Editing a minibinder against a Clostridiales core-binding domain protein

The most distinctive residue of this site was a phenylalanine near the target's C-terminus, where side chains from two binder helices gathered around one aromatic ring. The target was a core-binding (CB) domain-containing protein from a Clostridiales bacterium, and the binder was a helical miniprotein of 86 residues. Nobody measured binding here; every structure and outcome came from a computational prediction.

Target sequence: MTNKQLLNKMKNDMRMRNFSHYTYDSYLGKTKAIMKYFGEKKLEDVTTEELRRFLLKYLKDERKLGDRSINYYNSVIRFIYEVTLDKVLNKKQIPMRKQKKCVYKVLTKEELSTFFNVCDNFKFKTIFMLVYGS

Starting binder: SEERIIEKLKEVVERMLKGNLSKDDRDSLANFLDLLEASDDPMSKFMSAMMGLSQNPSAFSMFIDELAKSSDPELRRIAKELRKLQ

In silico complex, binder last:
């Protein structure tokens, strides 16, 4: 499966699950970052050990990302392999990192407030159009 | 072009990420870059990225300040408009 084919199937898989616009974009953006990291290697051929290196050596040590971001990438990885590729992952070898807060609850409220606030969407669209049109 | 603006925004954030940032600010700015890669539509990418960054007022304010310092008048114009939302 090519990266283009994988992205197209993943888009449909997310639409089947009625992901919010923000979550949809977050998953796609993170998937493209994962694809860029692995280059020409097809994601179906990536090993568990390579995923461990991505999460730990690349995201944590090189990019200095926090646990929330690393866990978000882990969620995306699980979606890619278990849903889009229909492949079993060794989840014990790629554990979620412990967090103090329930991030999904806060994000759900903020996502609904932010994404369905037509005024905020319109303001950002207007800013982009003003810069382009000038 | 619209993609030209997106690429300039990426360059600003990439430079910010090389600096000394709190963990939360680094996460927010890195997420901004991820969102700018999400779709082929520049307007959609911009809106998603801005909505995500606005969730962290500290990172949002730093981003606006960096745009205001830019030699690019388009980026300075964006900064001016974004400040109205604060």
């Amino acid at each position: 499966m090519t990266n283009k084919q994988l992205l197209n199937k993943m888009k449909n898989d997310m639409r089947m699950r009625n992901f919010s616009h923000y979550t949809y974009d977050s998953y796609l953006g993170k998937t493209k970052a994962i694809m860029k990291y692995f280059g020409e290697k097809k994601l179906e051929d990536v090993t568990t050990e390579e995923l461990r290196r991505f999460l730990l050596k690349y995201l944590k040590d090189e990019r200095k990302l926090g646990d929330r971001s690393i866990n978000y990438y882990n969620s995306v990885i699980r979606f890619i392999y278990e849903v889009t590729l229909d492949k079993v992952l060794n989840k014990k070898q790629i554990p979620m990192r412990k967090q103090k807060k329930c991030v999904y609850k806060v994000l759900t409220k903020e996502e609904l407030s932010t994404f369905f606030n037509v005024c905020d969407n319109f303001k950002f669209k207007t800013i982009f159009m003003l810069v382009y049109g000038s | 072009s619209e993609e030209r603006i997106i690429e300039k925004l990426k360059e600003v954030v990439e430079r910010m990420l090389k600096g000394n940032l709190s963990k939360d600010d680094r996460d927010s700015l890195a997420n901004f870059l991820d969102l700018l890669e999400a779709s082929d539509d520049p307007m959609s990418k911009f809106m998603s990225a801005m909505m995500g960054l606005s969730q962290n007022p500290s990172a949002f304010s730093m981003f606006i300040d960096e745009l205001a310092k830019s030699s690019d008048p388009e980026l300075r114009r964006i900064a001016k408009e974004l400040r109205k939302l604060q």

That phenylalanine was target F124. With I127, F128, V131 and Y132, it formed a hydrophobic patch covered by binder helices 1, 3 and 5. Binder helix 2 lay across a more polar patch that included target Y22, D25, K30, S69 and Y73. Each trial was compared with the current lead, initially the starting design.

Trial 1. R26H/L82E was predicted to destabilize the complex severely, leaving no reliable pose. Binder R26, in helix 2, had rested against target K64, and L82, in helix 5, against F124 and I127. Putting a carboxylate against those hydrophobic side chains was a plausible cause, though the shorter histidine may also have cost something. The pair was dropped.

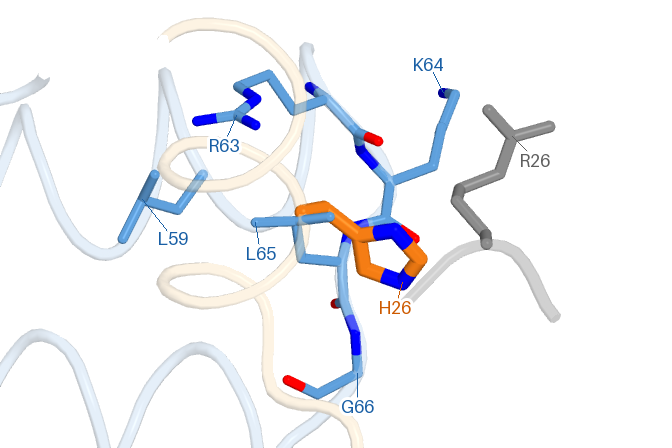
R26H near target R63, K64 and L65, overlaid on the earlier pose, with the old side chain gray, the new one orange and target residues blue. Here and below, any dashes link polar atoms that lie close in one sampled model; some don't hold up in repeat predictions, and the text doesn't count them.

Trial 2. With R26A/F46K, the modelled interface deteriorated sharply and the binder's placement became uncertain. Binder F46, in helix 3, had packed against target F124 and F128. Lysine offered a charged tip in place of an aromatic face, while alanine removed most of the side chain that had met K64. Neither edit was kept.

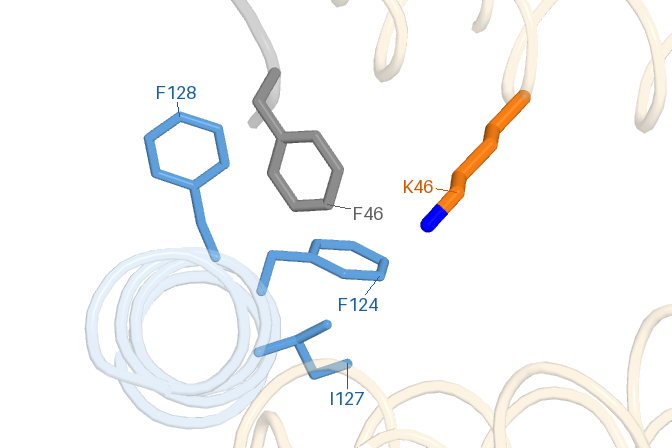
F46K beside target F124, I127 and F128, overlaid on the earlier pose.

Trial 3. R26K/S48A was also predicted to be strongly destabilizing. Lysine preserved the charge at binder position 26, but alanine removed the helix 3 hydroxyl that had hydrogen-bonded to target H21 and D25. With no trustworthy pose, the loss could not be assigned to either edit, and both were discarded.

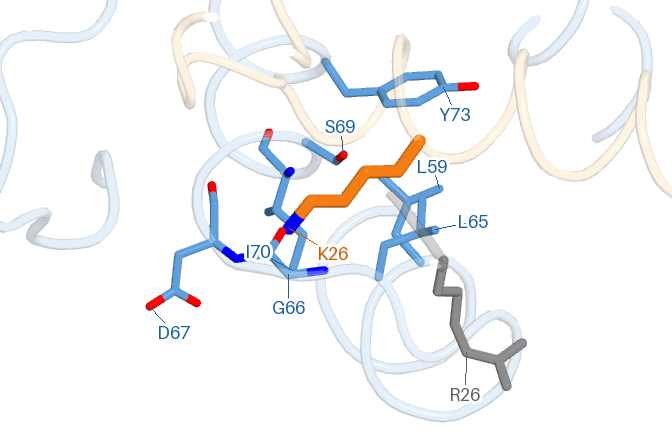
R26K near target L65, G66 and S69, overlaid on the earlier pose.

Trial 4. The modelled interface deteriorated badly with R26Y/L35A, which lacked a convincing pose and was set aside. Binder L35, in helix 2, had nestled against target Y22, D25 and S26, and alanine probably left a gap. However, all four replacements of R26 had accompanied large losses, so a need for arginine itself remained possible.

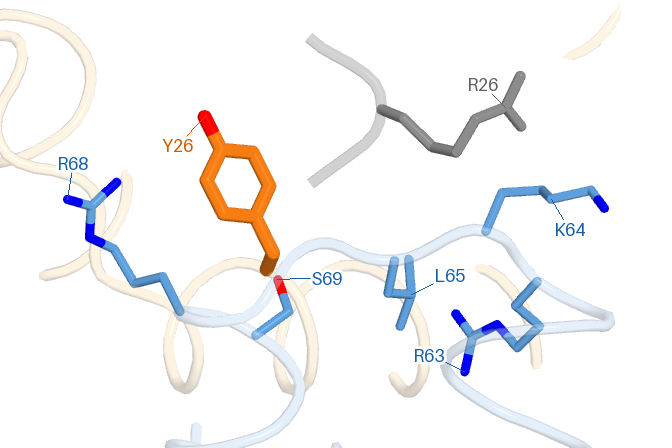
R26Y near target R63, K64 and L65, overlaid on the earlier pose.

Trial 5. E74D/L82A, both in helix 5, was predicted to destabilize the complex greatly and was rejected. No dependable pose emerged. Binder E74 had only grazed target V131, which made L82 the likelier source of trouble. Like glutamate earlier, alanine could not supply leucine's hydrophobic bulk against F124 and I127.

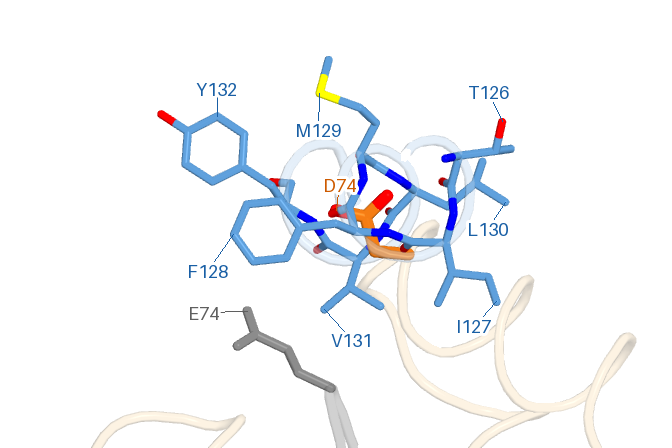
E74D near target L130, V131 and Y132, overlaid on the earlier pose.

Trial 6. D27E/M47N made the modelled interface deteriorate steeply, and the starting design stayed. Binder D27, in helix 2, had hydrogen-bonded to target S69 and the G66 backbone, a geometry that an extra methylene could upset. M47, in helix 3, had lain across N121, F124 and K125, where asparagine would be shorter and more polar. The variant's pose was too uncertain to test either idea.

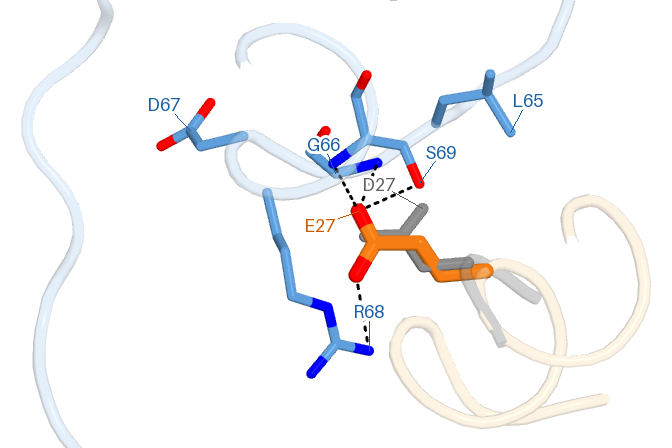
D27E beside target L65, G66 and S69.

Trial 7. A large predicted destabilization followed E74N/E81N, and neither edit survived. In helix 5, binder E81 had leaned on target I127, while E74 hardly reached V131. Asparagine is shorter than glutamate and less favorable in helices, so both packing and helix stability may have suffered. The modest original contacts did not readily explain losing a reliable pose altogether.

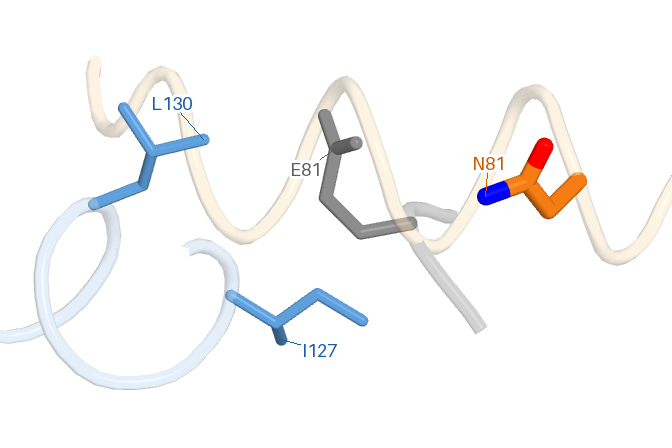
E81N near target I127 and L130, overlaid on the earlier pose.

Trial 8. K23Q/N31D, both in helix 2, was predicted to destabilize the complex markedly, with no settled placement, and was dropped. Binder K23 had touched target G66, and N31 had hydrogen-bonded to Y22 and K30. Aspartate might seem a natural partner for K30, but it cannot donate a hydrogen bond as the amide can, which may have mattered here.

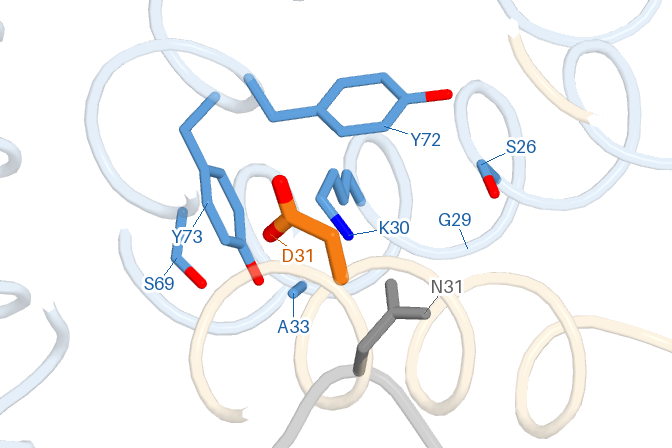
N31D near target S26, K30 and Y73, overlaid on the earlier pose.

Trial 9. Under D34M/M51Q, the modelled interface deteriorated drastically, so the current lead was unchanged. Binder D34, in helix 2, had formed a salt bridge with target K30 and a hydrogen bond with Y73, and methionine could replace neither. M51, in helix 3, had simply packed against N121. Losing the carboxylate looked more serious, although no credible pose was available to confirm that.

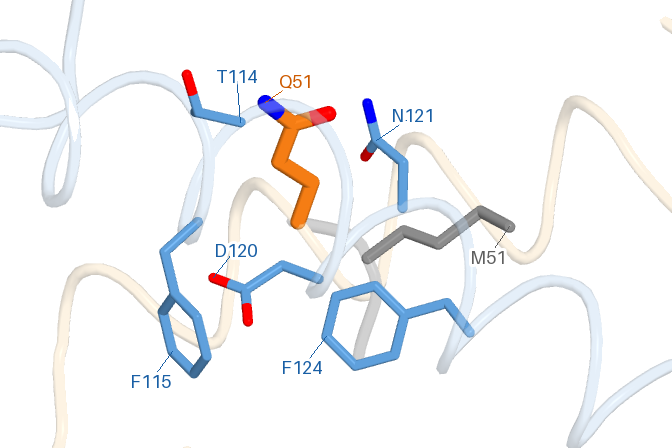
M51Q among target T114, N121 and F124.

Trial 10. A30I/S39A was predicted to destabilize the complex heavily and went no further. Binder A30, in helix 2, had only brushed target R63 and L65, and the loop residue S39 had scarcely met K32. A β-branched side chain might have suited the helix poorly, but such faint contacts did not account for the loss of a well-defined pose.

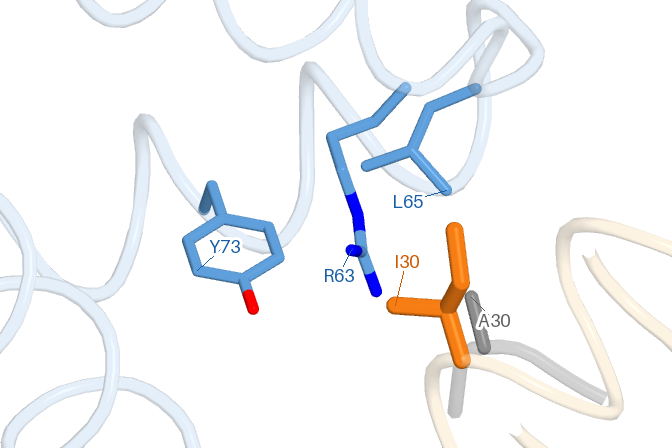
A30I beside target R63, L65 and Y73.

Trial 11. The modelled interface deteriorated greatly with A30D/M47I, which was discarded without a reliable pose. Aspartate at binder position 30 could in principle have paired with target R63, but it is a poor helix former. Isoleucine kept position 47 hydrophobic yet, like asparagine, lacked the reach that methionine had used to span N121, F124 and K125.

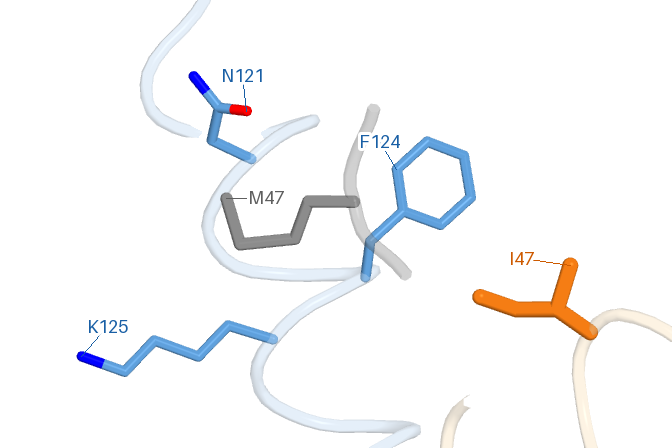
M47I beside target N121, F124 and K125, overlaid on the earlier pose.

Trial 12. F46I/M50H was predicted to destabilize the complex profoundly and was not retained. These binder residues sat one turn apart in helix 3, both against target F124, with F46 also meeting F128. Removing one flat ring and adding a polar one probably spoiled this hydrophobic cluster, though the new pose was too doubtful to show how.

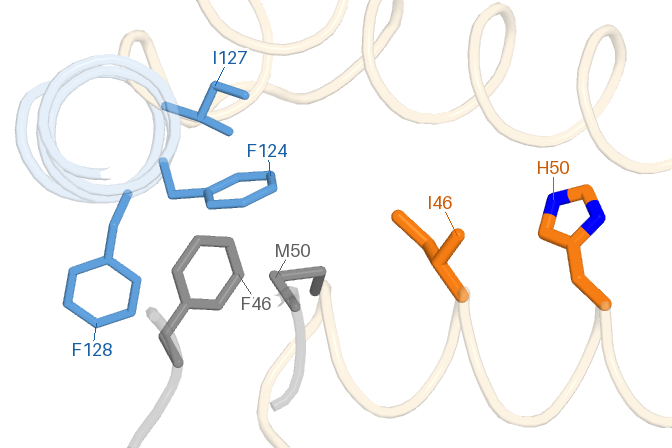
F46I and M50H beside target F124, I127 and F128, overlaid on the earlier pose.

Trial 13. With A30K/E37Y, the modelled interface again deteriorated severely, and both helix 2 edits were rejected. Binder E37 had hydrogen-bonded to target K32 through its backbone, which tyrosine could in principle still do. Lysine near target R63 and the loss of an acid near K32 might both have been electrostatically unfavorable, but the pose was unresolved.

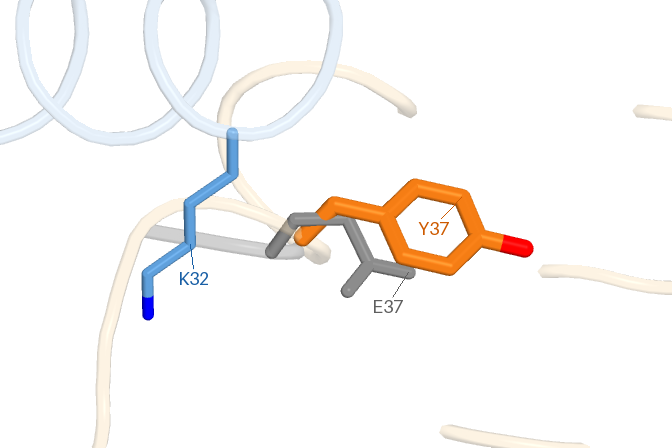
E37Y beside target K32, overlaid on the earlier pose.

Trial 14. I5A/M51F brought a large predicted destabilization, gave no firm pose and was dropped. Binder I5, in helix 1, had packed on target Y132, and alanine probably fell short of that ring. At position 51, a rigid phenylalanine may have fitted less easily beside the polar N121 than flexible methionine had.

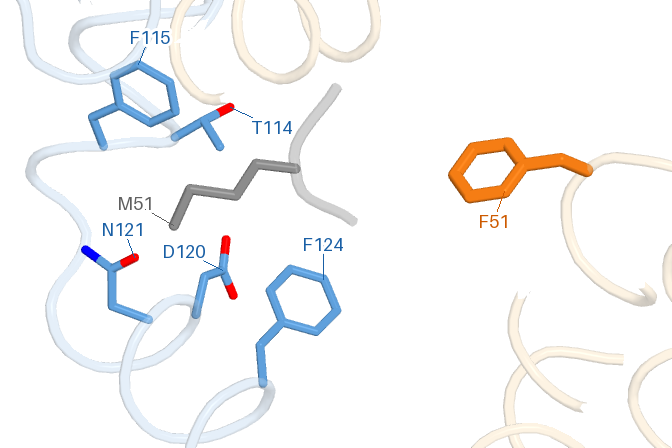
M51F near target T114, N121 and F124, overlaid on the earlier pose.

Trial 15. Q55Y/R77N was predicted to destabilize the complex substantially, so neither edit was adopted. Binder Q55, in helix 3, had made only glancing contact with target T114, whereas R77, in helix 5, had packed against V131. Asparagine lacked arginine's long aliphatic stem, a possible reason why the binder no longer docked convincingly.

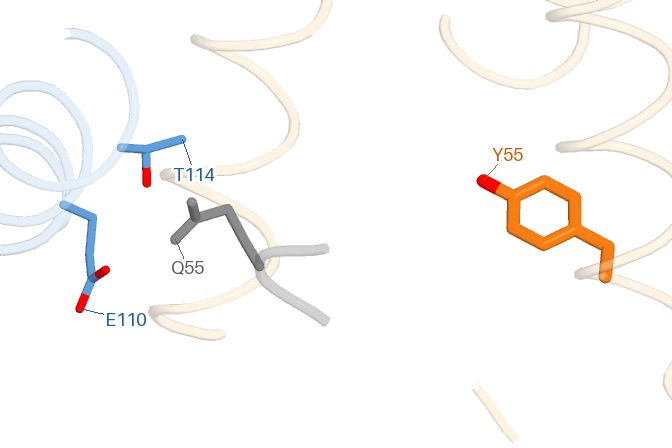
Q55Y near target E110 and T114, overlaid on the earlier pose.

Trial 16. The modelled interface deteriorated sharply with M51I/E74W, leaving the starting design as the current lead and the variant's pose uncertain. Isoleucine put a branched hydrophobe near target N121, and tryptophan added bulk at the fringe by V131. Every replacement of binder E74 had now accompanied a large loss, which its slight contact did not explain.

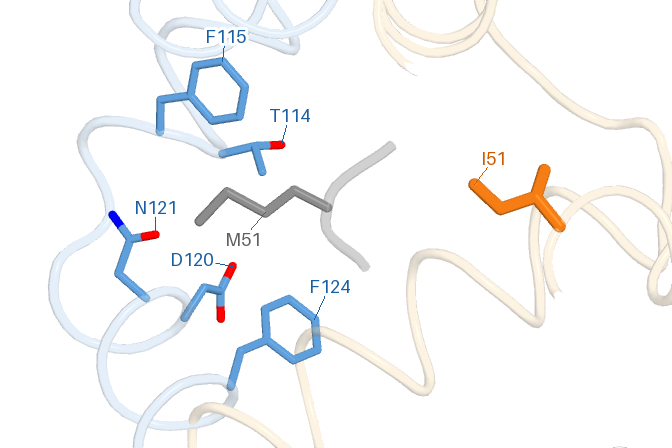
M51I near target T114, N121 and F124, overlaid on the earlier pose.

Trial 17. A30Y/M51Q improved the modelled interface and became the current lead. Binder Y30 packed against target R63 and L65, which alanine had hardly reached; an aromatic face suits both arginine and leucine. Q51 packed on Y22 and hydrogen-bonded to N121, something neither phenylalanine nor isoleucine could offer. Elsewhere, binder F46 gained contact with I127 and P42 lost it with F128. The credit could not be divided, but the result pointed toward D34M as the problem in trial 9.

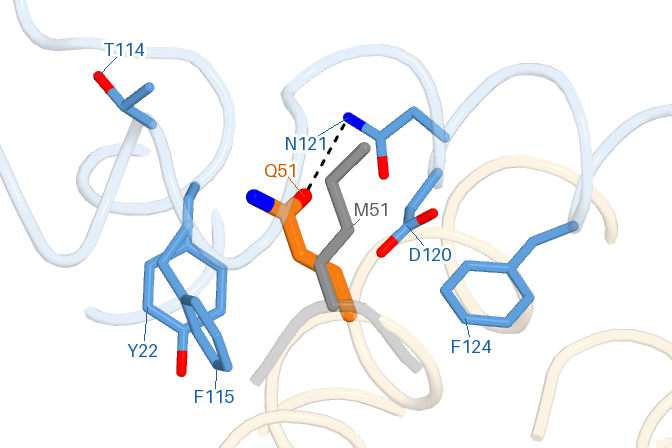
M51Q among target Y22, N121 and F124.

Trial 18. Y30E/R77K was predicted to destabilize the complex strongly, and the current lead stood. Binder E30 formed a salt bridge with target R63 and still touched L65, but gave up the ring's packing on R63. K77 kept arginine's contact with V131 and hydrogen bond to the L130 backbone, while losing a hydrogen bond to S134. Binder S44 gained one to D25. The new polar contacts apparently did not make up for the lost ring, the lost guanidinium, or both.

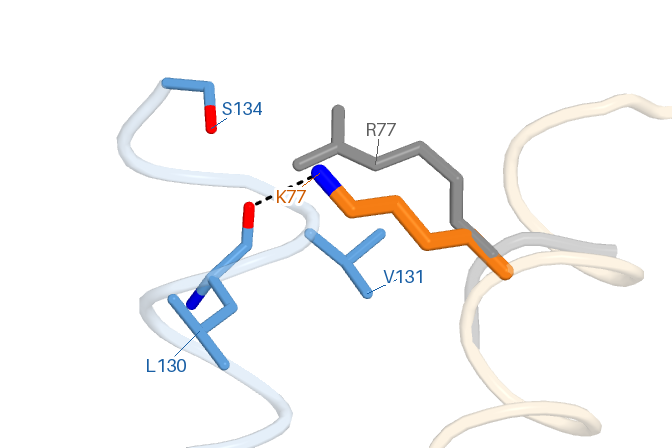
R77K beside target L130, V131 and S134.

Trial 19. L9Q/K23Q was predicted to stabilize the complex, and both edits were carried forward. In helix 1, binder L9 had made no lasting target contact, and Q9 only skimmed Y132. Q23 packed on L65 as well as G66, and shedding a positive charge near target R63 and K64 may have helped. Binder R26 traded packing on K64 for a hydrogen bond to the R63 backbone, S44 bonded to D25, and D34 lost a salt bridge that it had made with R63 in the previous lead. Neither edit was isolated, but N31D now seemed the likelier liability in trial 8.

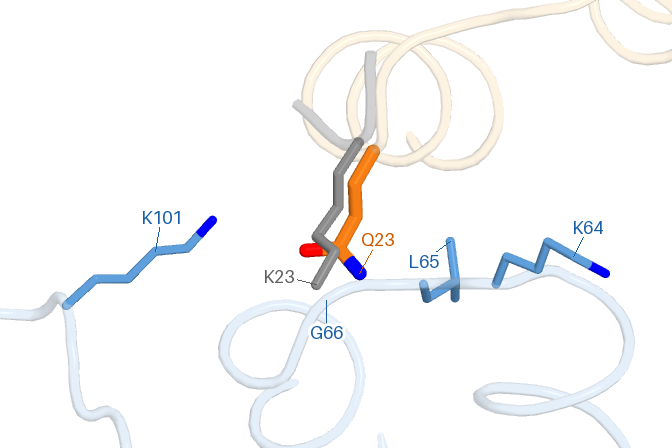
K23Q beside target K64, L65 and G66.

The best design overall carried L9Q/K23Q/A30Y/M51Q. Its modelled interface was confidently placed and greatly improved over the start. In the final model, binder Q51 hydrogen-bonded to target N117 instead of N121, so its exact partner was uncertain.

Final binder: SEERIIEKQKEVVERMLKGNLSQDDRDSLYNFLDLLEASDDPMSKFMSAMQGLSQNPSAFSMFIDELAKSSDPELRRIAKELRKLQ

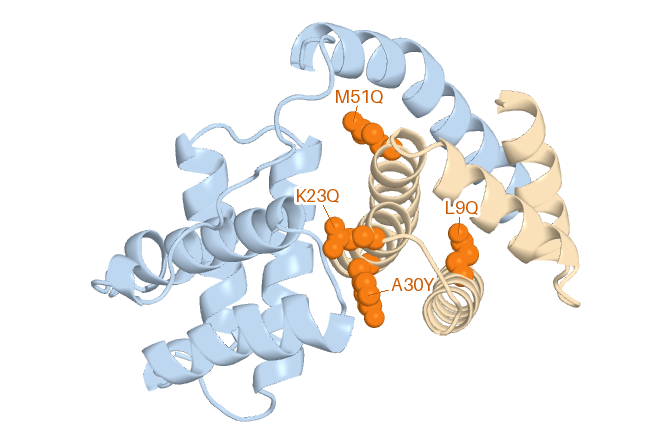
The final complex, with the target pale blue, the binder pale orange and the side chains that differ from the start as orange spheres.

Because all edits came in pairs, the preferences at single positions remained inferences. On the target's hydrophobic patch, the predictions favored substantial nonpolar side chains: binder F46, M50, L82 and L85 around F124, M43 and F46 on F128, M47 along K125, and I5 on Y132. At its edge they favored keeping the long side chains of R77 and E81 against V131 and I127.

On the polar patch, they favored closely matched partners: binder D27 for target S69 and the G66 backbone, N31 for Y22 and K30, D34 for K30 and Y73, and serines 44 and 48 for H21 and D25, with L35 packed alongside. Around target R63 to G66, the preferred set was an aromatic ring at binder position 30, arginine at 26 and a neutral amide at 23. A long amide suited position 51, between target Y22 and the nearby asparagines.

The changes to avoid, by these predictions, were shrinking or charging the hydrophobic contacts, giving up the ring at position 30 for a salt bridge, and assuming that a similar side chain could stand in for an established hydrogen-bonding partner.